An exposed protein surface that mixes aromatic side chains with acidic and polar ones poses a chemical problem: a binder must cover the greasy parts while replacing the hydrogen bonds that the polar parts make with water. Here the target is the bacterial heat shock protein HspQ, and the binder is a nanobody.

Target: MIQNRTRRPRKSHARFRLGQPIQHKLFNYRGVVVDVDPSYQGTAEWYDQMARSNPPKDAPWYHVLVDGAEHWGYVAERNLQADLTGEPIDHPDIDDIFRDFTNGTYSRRESLN

Starting nanobody: DVQLVESGGGLVQPGGSLRLSCAASGDTFSPFAMGWYRQAPGKQRELVATIIGSRYTYYADSVKGRFTISRDNAKNTVYLQMNSLRPEDTAVYYCNALGVTRRLSRYDYWGQGTLVTVSS

Here is the predicted structure of the unmutated complex.
């Protein structure tokens, strides 16, 4: 992965954007994207336990607020699909990060000073 | 630190039932996922069931319809109700808890295992 901190892969754009609701293809949980890594940034041990389908490490991985959970999720792009329900995400950190849910998408808050 | 303590294993006849429990103890603990894995002699450890947050469950195809995972957040305990047990379900069952923080600090904890034997 050759991405600078805010530079985006030109040919391998992340499929999901910040504030976009998503659904895990295997475990079916819903969530909302809060950050994107250009490649896997977790430990090898975590990958071996949670990424049993061996998803690519050299493609985007997403930090997500998971509906009905108190912690964040970390998930490979291959395991996600868009969540088209139009329903909000129930997570205690929603209001810390997002301000509005409009047309099925979250808007981020302004940066804090 | 967090400790996971499994209980409820034992010897049961085919067609019988067992309920496994896994209690978490320690400081503040609210994992992203809790679940059960099992390992039969000579086999690789396999995922049996997991509960993600408070409402999403997953089951391996081999146990769907027979096993039910549930979670009691007030007791920091996860349960595996195992019905219609078969000899193929004989294994050591391990509880697992996994979380990822906002800064990608992760934790995973494993219990020591509880033996389930399904035999006449």
């Amino acid at each position: 992965m050759i991405q600078n901190r805010t530079r985006r892969p030109r040919k391998s754009h992340a499929r999901f954007r910040l504030g976009q609701p998503i659904q895990h293809k295997l475990f079916n949980y819903r969530g909302v994207v809060v950050d994107v890594d250009p490649s896997y940034q977790g430990t090898a041990e975590w990958y071996d336990q949670m990424a049993r389908s061996n998803p690519p490490k050299d493609a985007p991985w997403y930090h997500v607020l998971v509906d009905g959970a108190e912690h964040w999720g970390y998930v490979a792009e291959r395991n996600l699909q868009a969540d088209l329900t139009g329903e909000p995400i129930d997570h205690p950190d929603i209001d810390d990060i997002f301000r509005d849910f409009t047309n099925g998408t979250y808007s981020r808050r302004e940066s804090l000073n | 630190d967090v400790q996971l303590v499994e209980s409820g294993g034992g010897l049961v006849q085919p067609g019988g039932s067992l309920r496994l429990s896994c209690a978490a103890s320690g400081d503040t603990f609210s994992p992203f996922a809790m679940g059960w894995y099992r390992q039969a002699p000579g086999k690789q450890r396999e995922l049996v069931a997991t509960i993600i947050g408070s409402r999403y469950t997953y089951y391996a195809d081999s146990v769907k319809g027979r096993f039910t995972i549930s979670r009691d957040n007030a007791k920091n305990t996860v349960y595996l109700q195992m019905n219609s047990l078969r000899p193929e379900d004989t294994a050591v069952y391990y509880c697992n808890a996994l979380g990822v923080t906002r800064r990608l600090s992760r934790y995973d904890y494993w219990g020591q295992g509880t033996l389930v034997t399904v035999s006449s």

All structures and outcomes here are unverified predictions from a structural model, not measurements. Residues are numbered sequentially along each chain, without an antibody scheme. Substitutions are always in the binder, and each design is compared with the baseline, the best so far. The starting nanobody has no reliable placement on the target, so its contacts are unknown.

Design 1 changes G to L at position 53, in CDR2. Can you tell whether this improves or worsens binding?

Result: It is predicted to worsen it. The binder still finds no convincing position, so contacts cannot explain the loss.

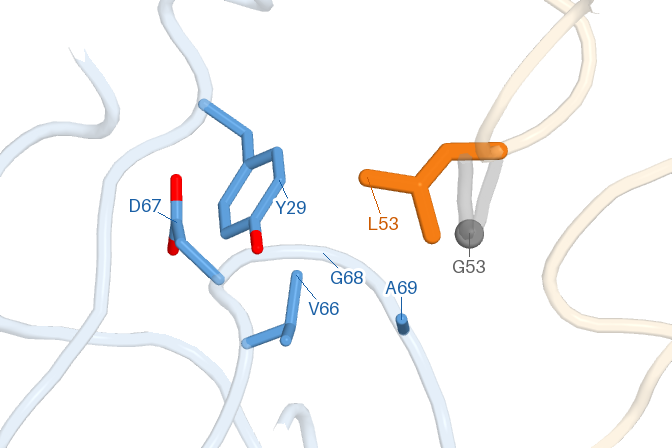
G to L at position 53 near target Y29 and V66 to A69, with the old side chain gray, the new one orange and target residues blue. These views use one predicted model apiece and draw its polar contacts as dashes; the text follows the consensus of the predictions, so the two can differ.

Design 2 changes I to F at position 52, G to Y at 53 and Y to I at 56 in CDR2, plus V to Y at 100 in CDR3. What would you predict for complex formation?

Result: It is predicted to be disfavoured. Placement remains uncertain, and no single substitution can be blamed.

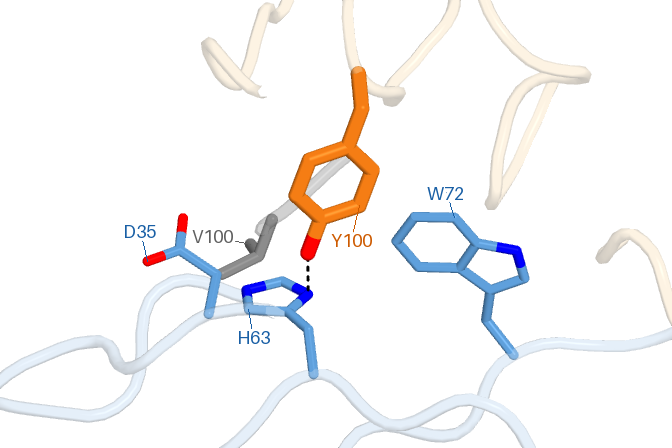
V to Y at position 100 near target D35, H63 and W72, with the old binder laid onto the new pose.

Design 3 changes S to K at position 54, R to K at 55, V to I at 100 and R to L at 106. Is that worth doing?

Result: Probably, yes; a gain in binding is predicted, and this becomes the baseline. A defined interface appears. Binder K54 forms a backbone-to-backbone hydrogen bond with target G68, and K55 a salt bridge with target D67. Binder L106 rests against target W46, while I100 grazes target H71 and W72. Charge pairing and hydrophobic packing may both help, though the substitutions share the credit.

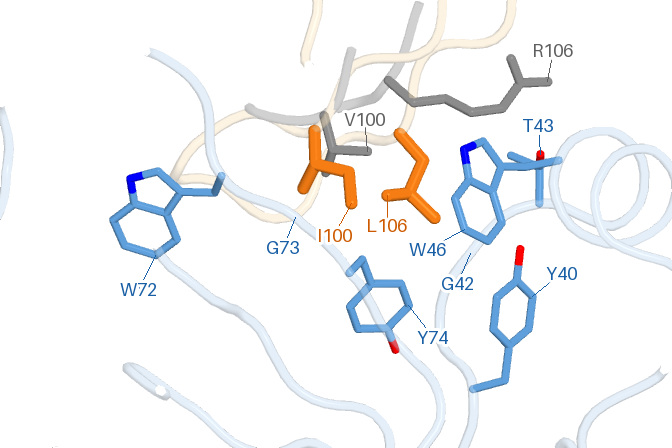
R to L at position 106 and V to I at 100, near target W46, W72 and Y74.

Design 4 changes F to P at position 32, Y to E at 58, L to E at 104 and L to W at 106. The old residues touch, respectively, target Y29 and V66; L26 and F27; H63; and W46. Is binding enhanced?

Result: No, it is predicted to be diminished. The placement becomes unreliable, perhaps because several hydrophobic contacts are disturbed together.

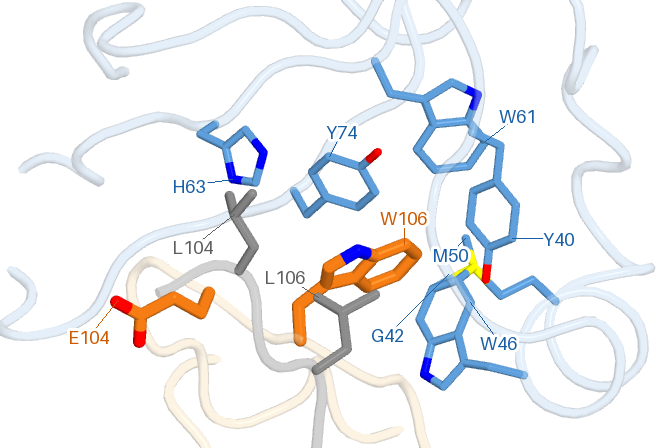
L to W at position 106 and L to E at 104, near target W46, M50, H63 and Y74.

Design 5 changes G to F at position 99, a CDR3 residue with no consistent target contact. Does it retain less affinity than the baseline?

Result: No, it is predicted to hold far more, and becomes the baseline. F99 makes no consistent contact either, but binder F32 now reaches target M50, and binder I100 and L104 reach target W46. The effect seems indirect: replacing flexible glycine may steady the loop.

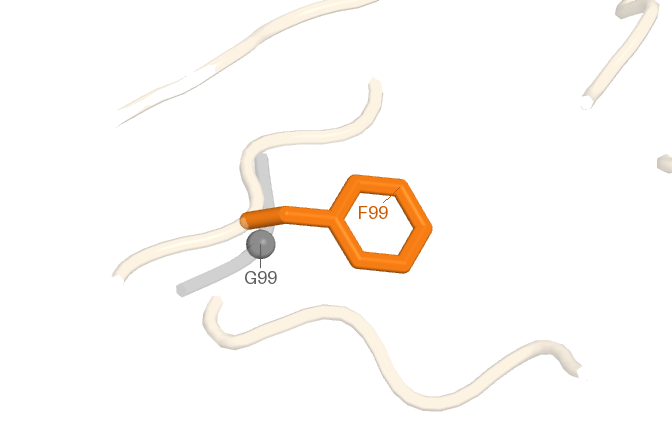
G to F at position 99, with the old binder laid onto the new pose and no target residue close enough to draw.

Design 6 changes Y to N at position 56, T to V at 57, Y to R at 58 and D to N at 108. Binder Y56 lies along target N28, Y29 and R30 and hydrogen-bonds to D67, while Y58 covers target L26 and F27. Binder T57 brushes target F27 and N28, and D108 brushes Q49. Would this be a gain or a loss?

Result: A large predicted loss, with no dependable pose. Removing both tyrosine rings is a plausible cause.

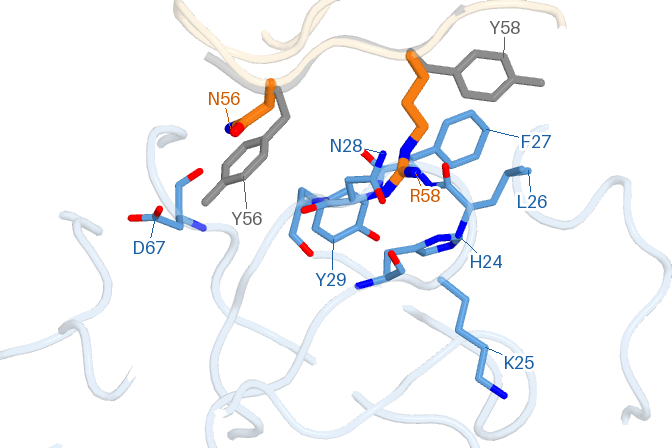
Y to N at position 56 and Y to R at 58 near target L26 to Y29 and D67, with the variant laid onto the earlier pose.

Design 7 changes S to R at position 30, Y to F at 58, L to S at 104 and L to R at 106. Binder S30, in CDR1, hydrogen-bonds to target E70 and H71, and Y58 meets target L26 and F27. Binder L104 touches target G42, W46 and Y74; L106 touches E45, W46, Q49 and M50. Does this improve or worsen binding?

Result: It is predicted to worsen it greatly. The model cannot place the binder, possibly because both leucines beside target W46 become polar.

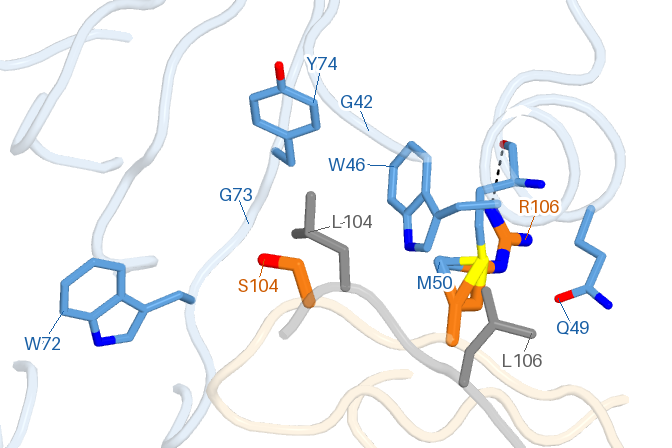
L to S at position 104 and L to R at 106, near target W46, Q49, M50 and Y74.

Design 8 changes S to H at position 30, G to Y at 53, K to Q at 54 and L to R at 106. Binder G53 skims target G68 and A69, K54 bonds to G68, and S30 and L106 sit as before. What happens to complex formation?

Result: It is predicted to be strongly disfavoured, and no clear pose remains. Tyrosine may crowd the space that glycine left, but this is not tested alone.

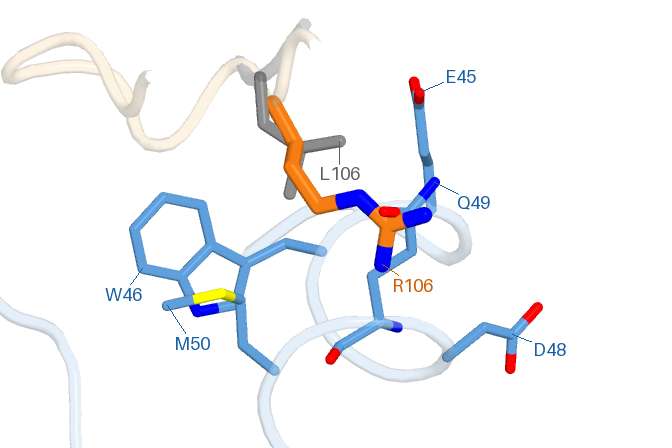
L to R at position 106 near target E45, W46, Q49 and M50, with the variant laid onto the earlier pose.

Design 9 changes only L to R at position 106, where leucine lies against the target helix at E45, W46, Q49 and M50. Is it worth it?

Result: Probably not; binding is predicted to fall. Arginine still touches W46 and M50 and adds a hydrogen bond to Q49, but loses E45. The new bond apparently cannot repay placing a charge against greasy side chains.

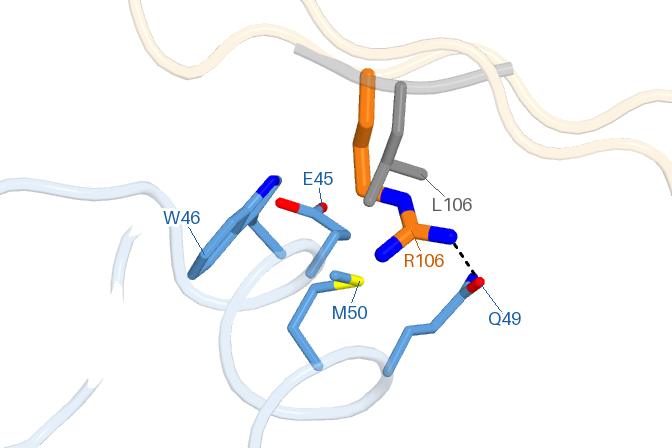
L to R at position 106, beside target E45, W46, Q49 and M50.

Design 10 changes only S to R at position 30, where serine hydrogen-bonds to target E70 and makes a backbone hydrogen bond with H71. Is binding enhanced?

Result: No, it is predicted to be essentially unaltered, and the baseline stays. Arginine keeps the H71 bond and forms a salt bridge with E70, probably trading one polar contact for another of similar worth.

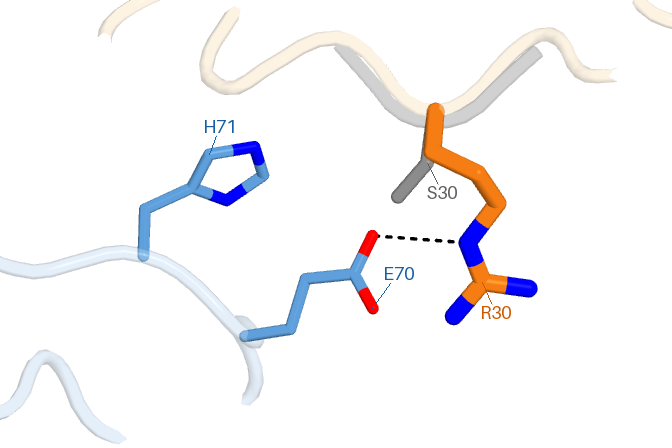
S to R at position 30, beside target E70 and H71.

Design 11 combines S to R at position 30 with L to R at 106, altering the contacts with target E70 and the W46 helix together. Does it retain less affinity than the baseline?

Result: Yes, far less is predicted. Binder R30 pairs with E70 but loses the H71 bond, R106 touches only Q49, and binder F32 leaves target M50. The pair does worse than either substitution alone, suggesting that the interface cannot accommodate both.

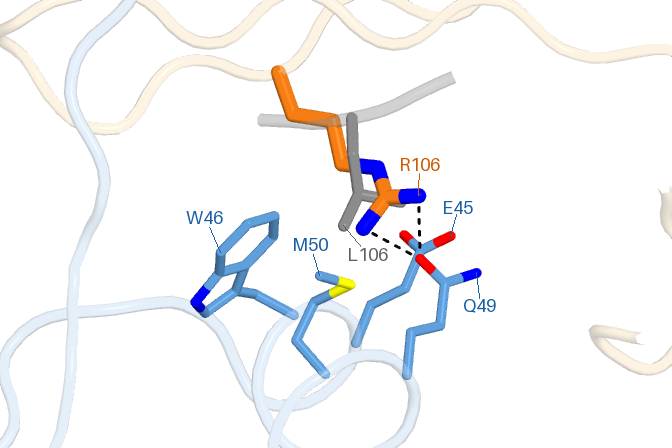
L to R at position 106, near target E45, W46, Q49 and M50.

Design 12 changes P to F at position 31, K to N at 54, L to S at 104 and S to R at 105. Binder P31 grazes target H71, K54 bonds to G68, L104 meets G42, W46 and Y74, and S105 grazes W46. Gain or loss?

Result: A large loss is predicted, and the placement is again unreliable. Losing L104 is one suspect among several.

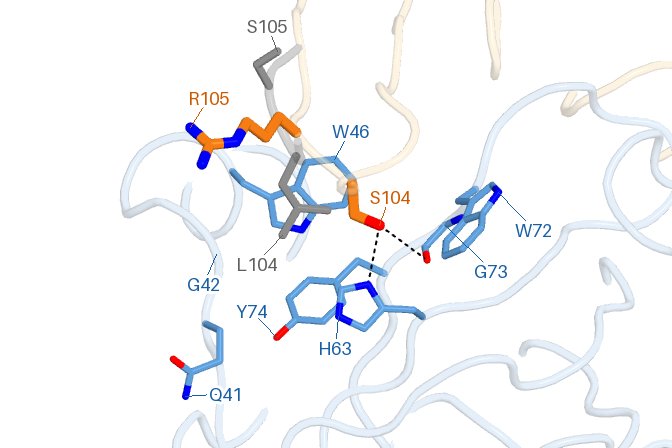
L to S at position 104 and S to R at 105, near target G42, W46 and Y74.

Design 13 changes I to L at position 100, where isoleucine contacts target W46 and H71. Does moving the side chain's branch improve or worsen binding?

Result: It is predicted to worsen it. Leucine keeps both partners and adds target M50, while binder L47 reaches target R52 and L104 reaches target H63. These contacts do not explain the loss; isoleucine may support the loop's shape better.

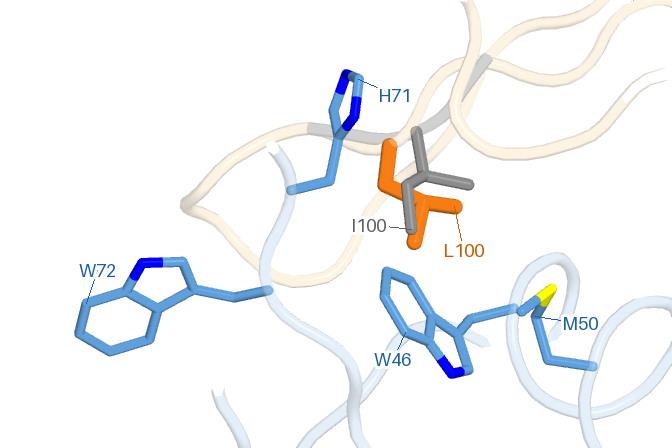
I to L at position 100, among target W46, M50, H71 and W72.

Design 14 changes L to F at position 98, where leucine touches target M50. What would you predict for complex formation?

Result: It is predicted to be strongly disfavoured. The ring touches target Q49 and M50, but other contacts shift. Binder L104 leaves target W46 for Q41 and H63, I100 loses target H71, and Y56 loses target R30, while F32 gains target G73. With this set of neighbours, the ring seems to unsettle the packing.

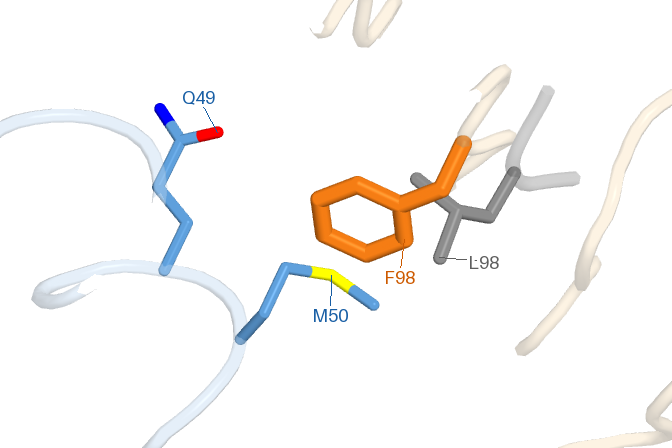
L to F at position 98, beside target Q49 and M50.

Design 15 changes only L to S at position 104, which lies against target G42, W46 and Y74. Is it worth it?

Result: Probably not; binding is predicted to fall sharply, and the binder loses its defined position. Small, polar serine presumably cannot cover this aromatic patch. That alone could account for the outcomes of designs 7 and 12.

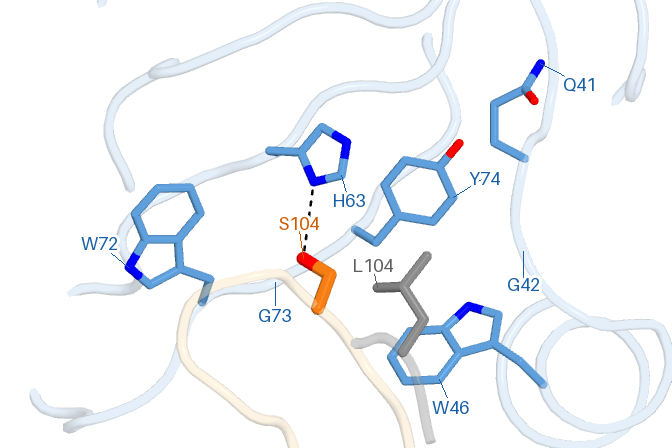
L to S at position 104, near target G42, W46, H63 and Y74.

Design 16 changes L to Y at position 98 and F to W at 99. Binder L98 touches target M50, while F99 has no consistent partner. Is binding enhanced?

Result: Yes, it is predicted to be enhanced, giving a new baseline. Y98 keeps M50, and W99 reaches target H71 as I100 lets go of it. Binder F32 shifts from target M50 toward Y29 and A69, framework L47 gains target F27, and Y56 loses target R30. An aromatic ring can therefore fit at 98, although the tyrosine's hydroxyl and the neighbouring tryptophan cannot be credited separately.

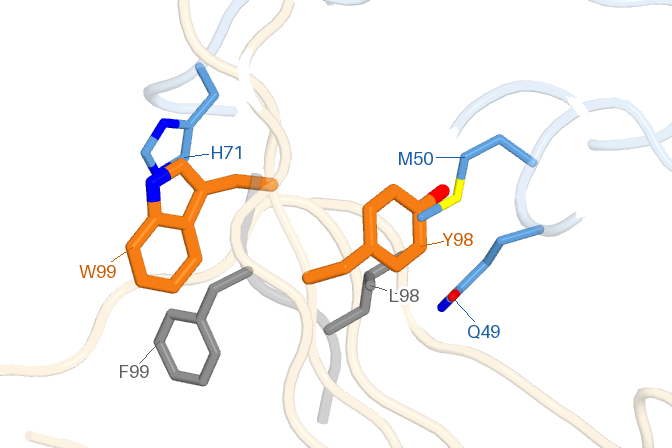
L to Y at position 98 and F to W at 99, near target Q49, M50 and H71.

Design 17 changes Y to N at position 58, where tyrosine covers target L26 and F27. Does it retain less affinity than the baseline?

Result: Yes, it is predicted to retain less. Asparagine touches F27 and hydrogen-bonds to its backbone but loses L26. Binder L47 also leaves F27, and K55 loses target G68 and a salt bridge with target D90. A hydrogen bond seems a poor substitute for the ring's broad surface.

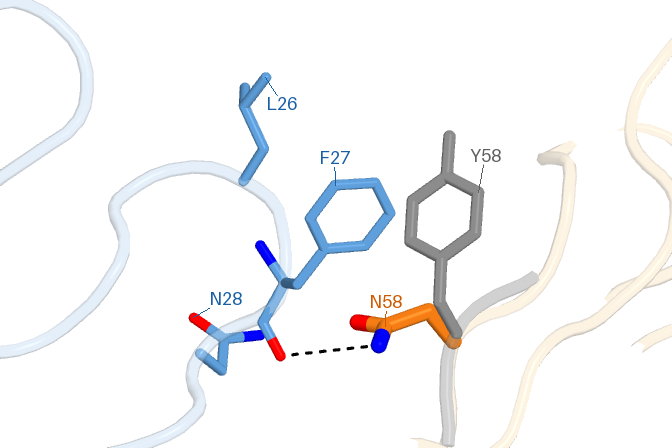
Y to N at position 58, beside target L26, F27 and N28.

Design 18 changes I to P at position 52, Y to F at 58, Y to R at 98 and D to E at 108. Binder I52 touches target F27 and Y29, Y58 covers L26 and F27, Y98 meets M50, and D108 hydrogen-bonds to Q49. Gain or loss?

Result: A large predicted loss. F58 and R98 keep their partners, but E108 only brushes Q49, and P52 gives up F27 and Y29 for a backbone hydrogen bond with target H71. Despite some new contacts elsewhere, binder F32 loses target Y29 and V66, and S30 loses its H71 bond. Proline may distort CDR2, though its effect is not isolated.

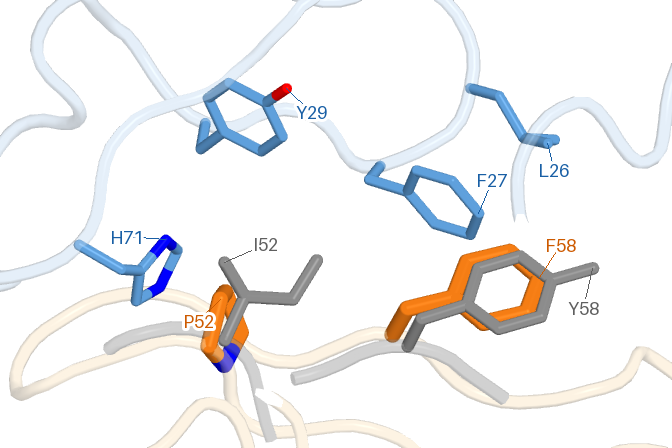
Y to F at position 58 and I to P at 52, near target L26, F27, Y29 and H71.

The best overall is design 16, which carries K54, K55, Y98, W99, I100 and L106. It has a confidently modelled interface and is predicted to bind far better than the start.

Final nanobody: DVQLVESGGGLVQPGGSLRLSCAASGDTFSPFAMGWYRQAPGKQRELVATIIGKKYTYYADSVKGRFTISRDNAKNTVYLQMNSLRPEDTAVYYCNAYWITRRLSLYDYWGQGTLVTVSS

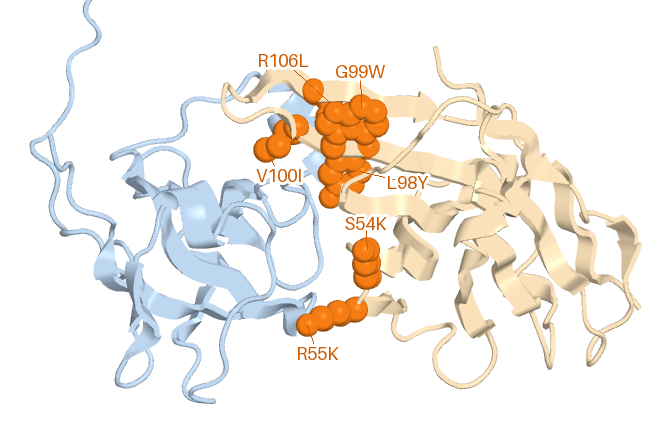
The final complex, with the target pale blue, the binder pale orange and side chains that differ from the start as orange spheres.

For this target, the predictions favor hydrophobic CDR3 side chains against the region around target W46, M50 and Y74: leucine at binder positions 104 and 106, and isoleucine over leucine at 100. They favor an aromatic residue over glycine at 99, with Y98 and W99 together doing best. The target patch at L26, F27 and Y29 is covered by binder F32, I52, Y56 and Y58, with tyrosine preferred to asparagine at 58.

Polar partners suit the target's acidic loop: binder K55 and Y56 meet D67, the backbone of K54 meets G68, and either serine or arginine at 30 meets E70. The predictions argue against serine at 104, arginine at 106 (especially alongside arginine at 30), leucine to phenylalanine alone at 98, and leucine at 53. More generally, they discourage giving up hydrophobic packing for a new hydrogen bond.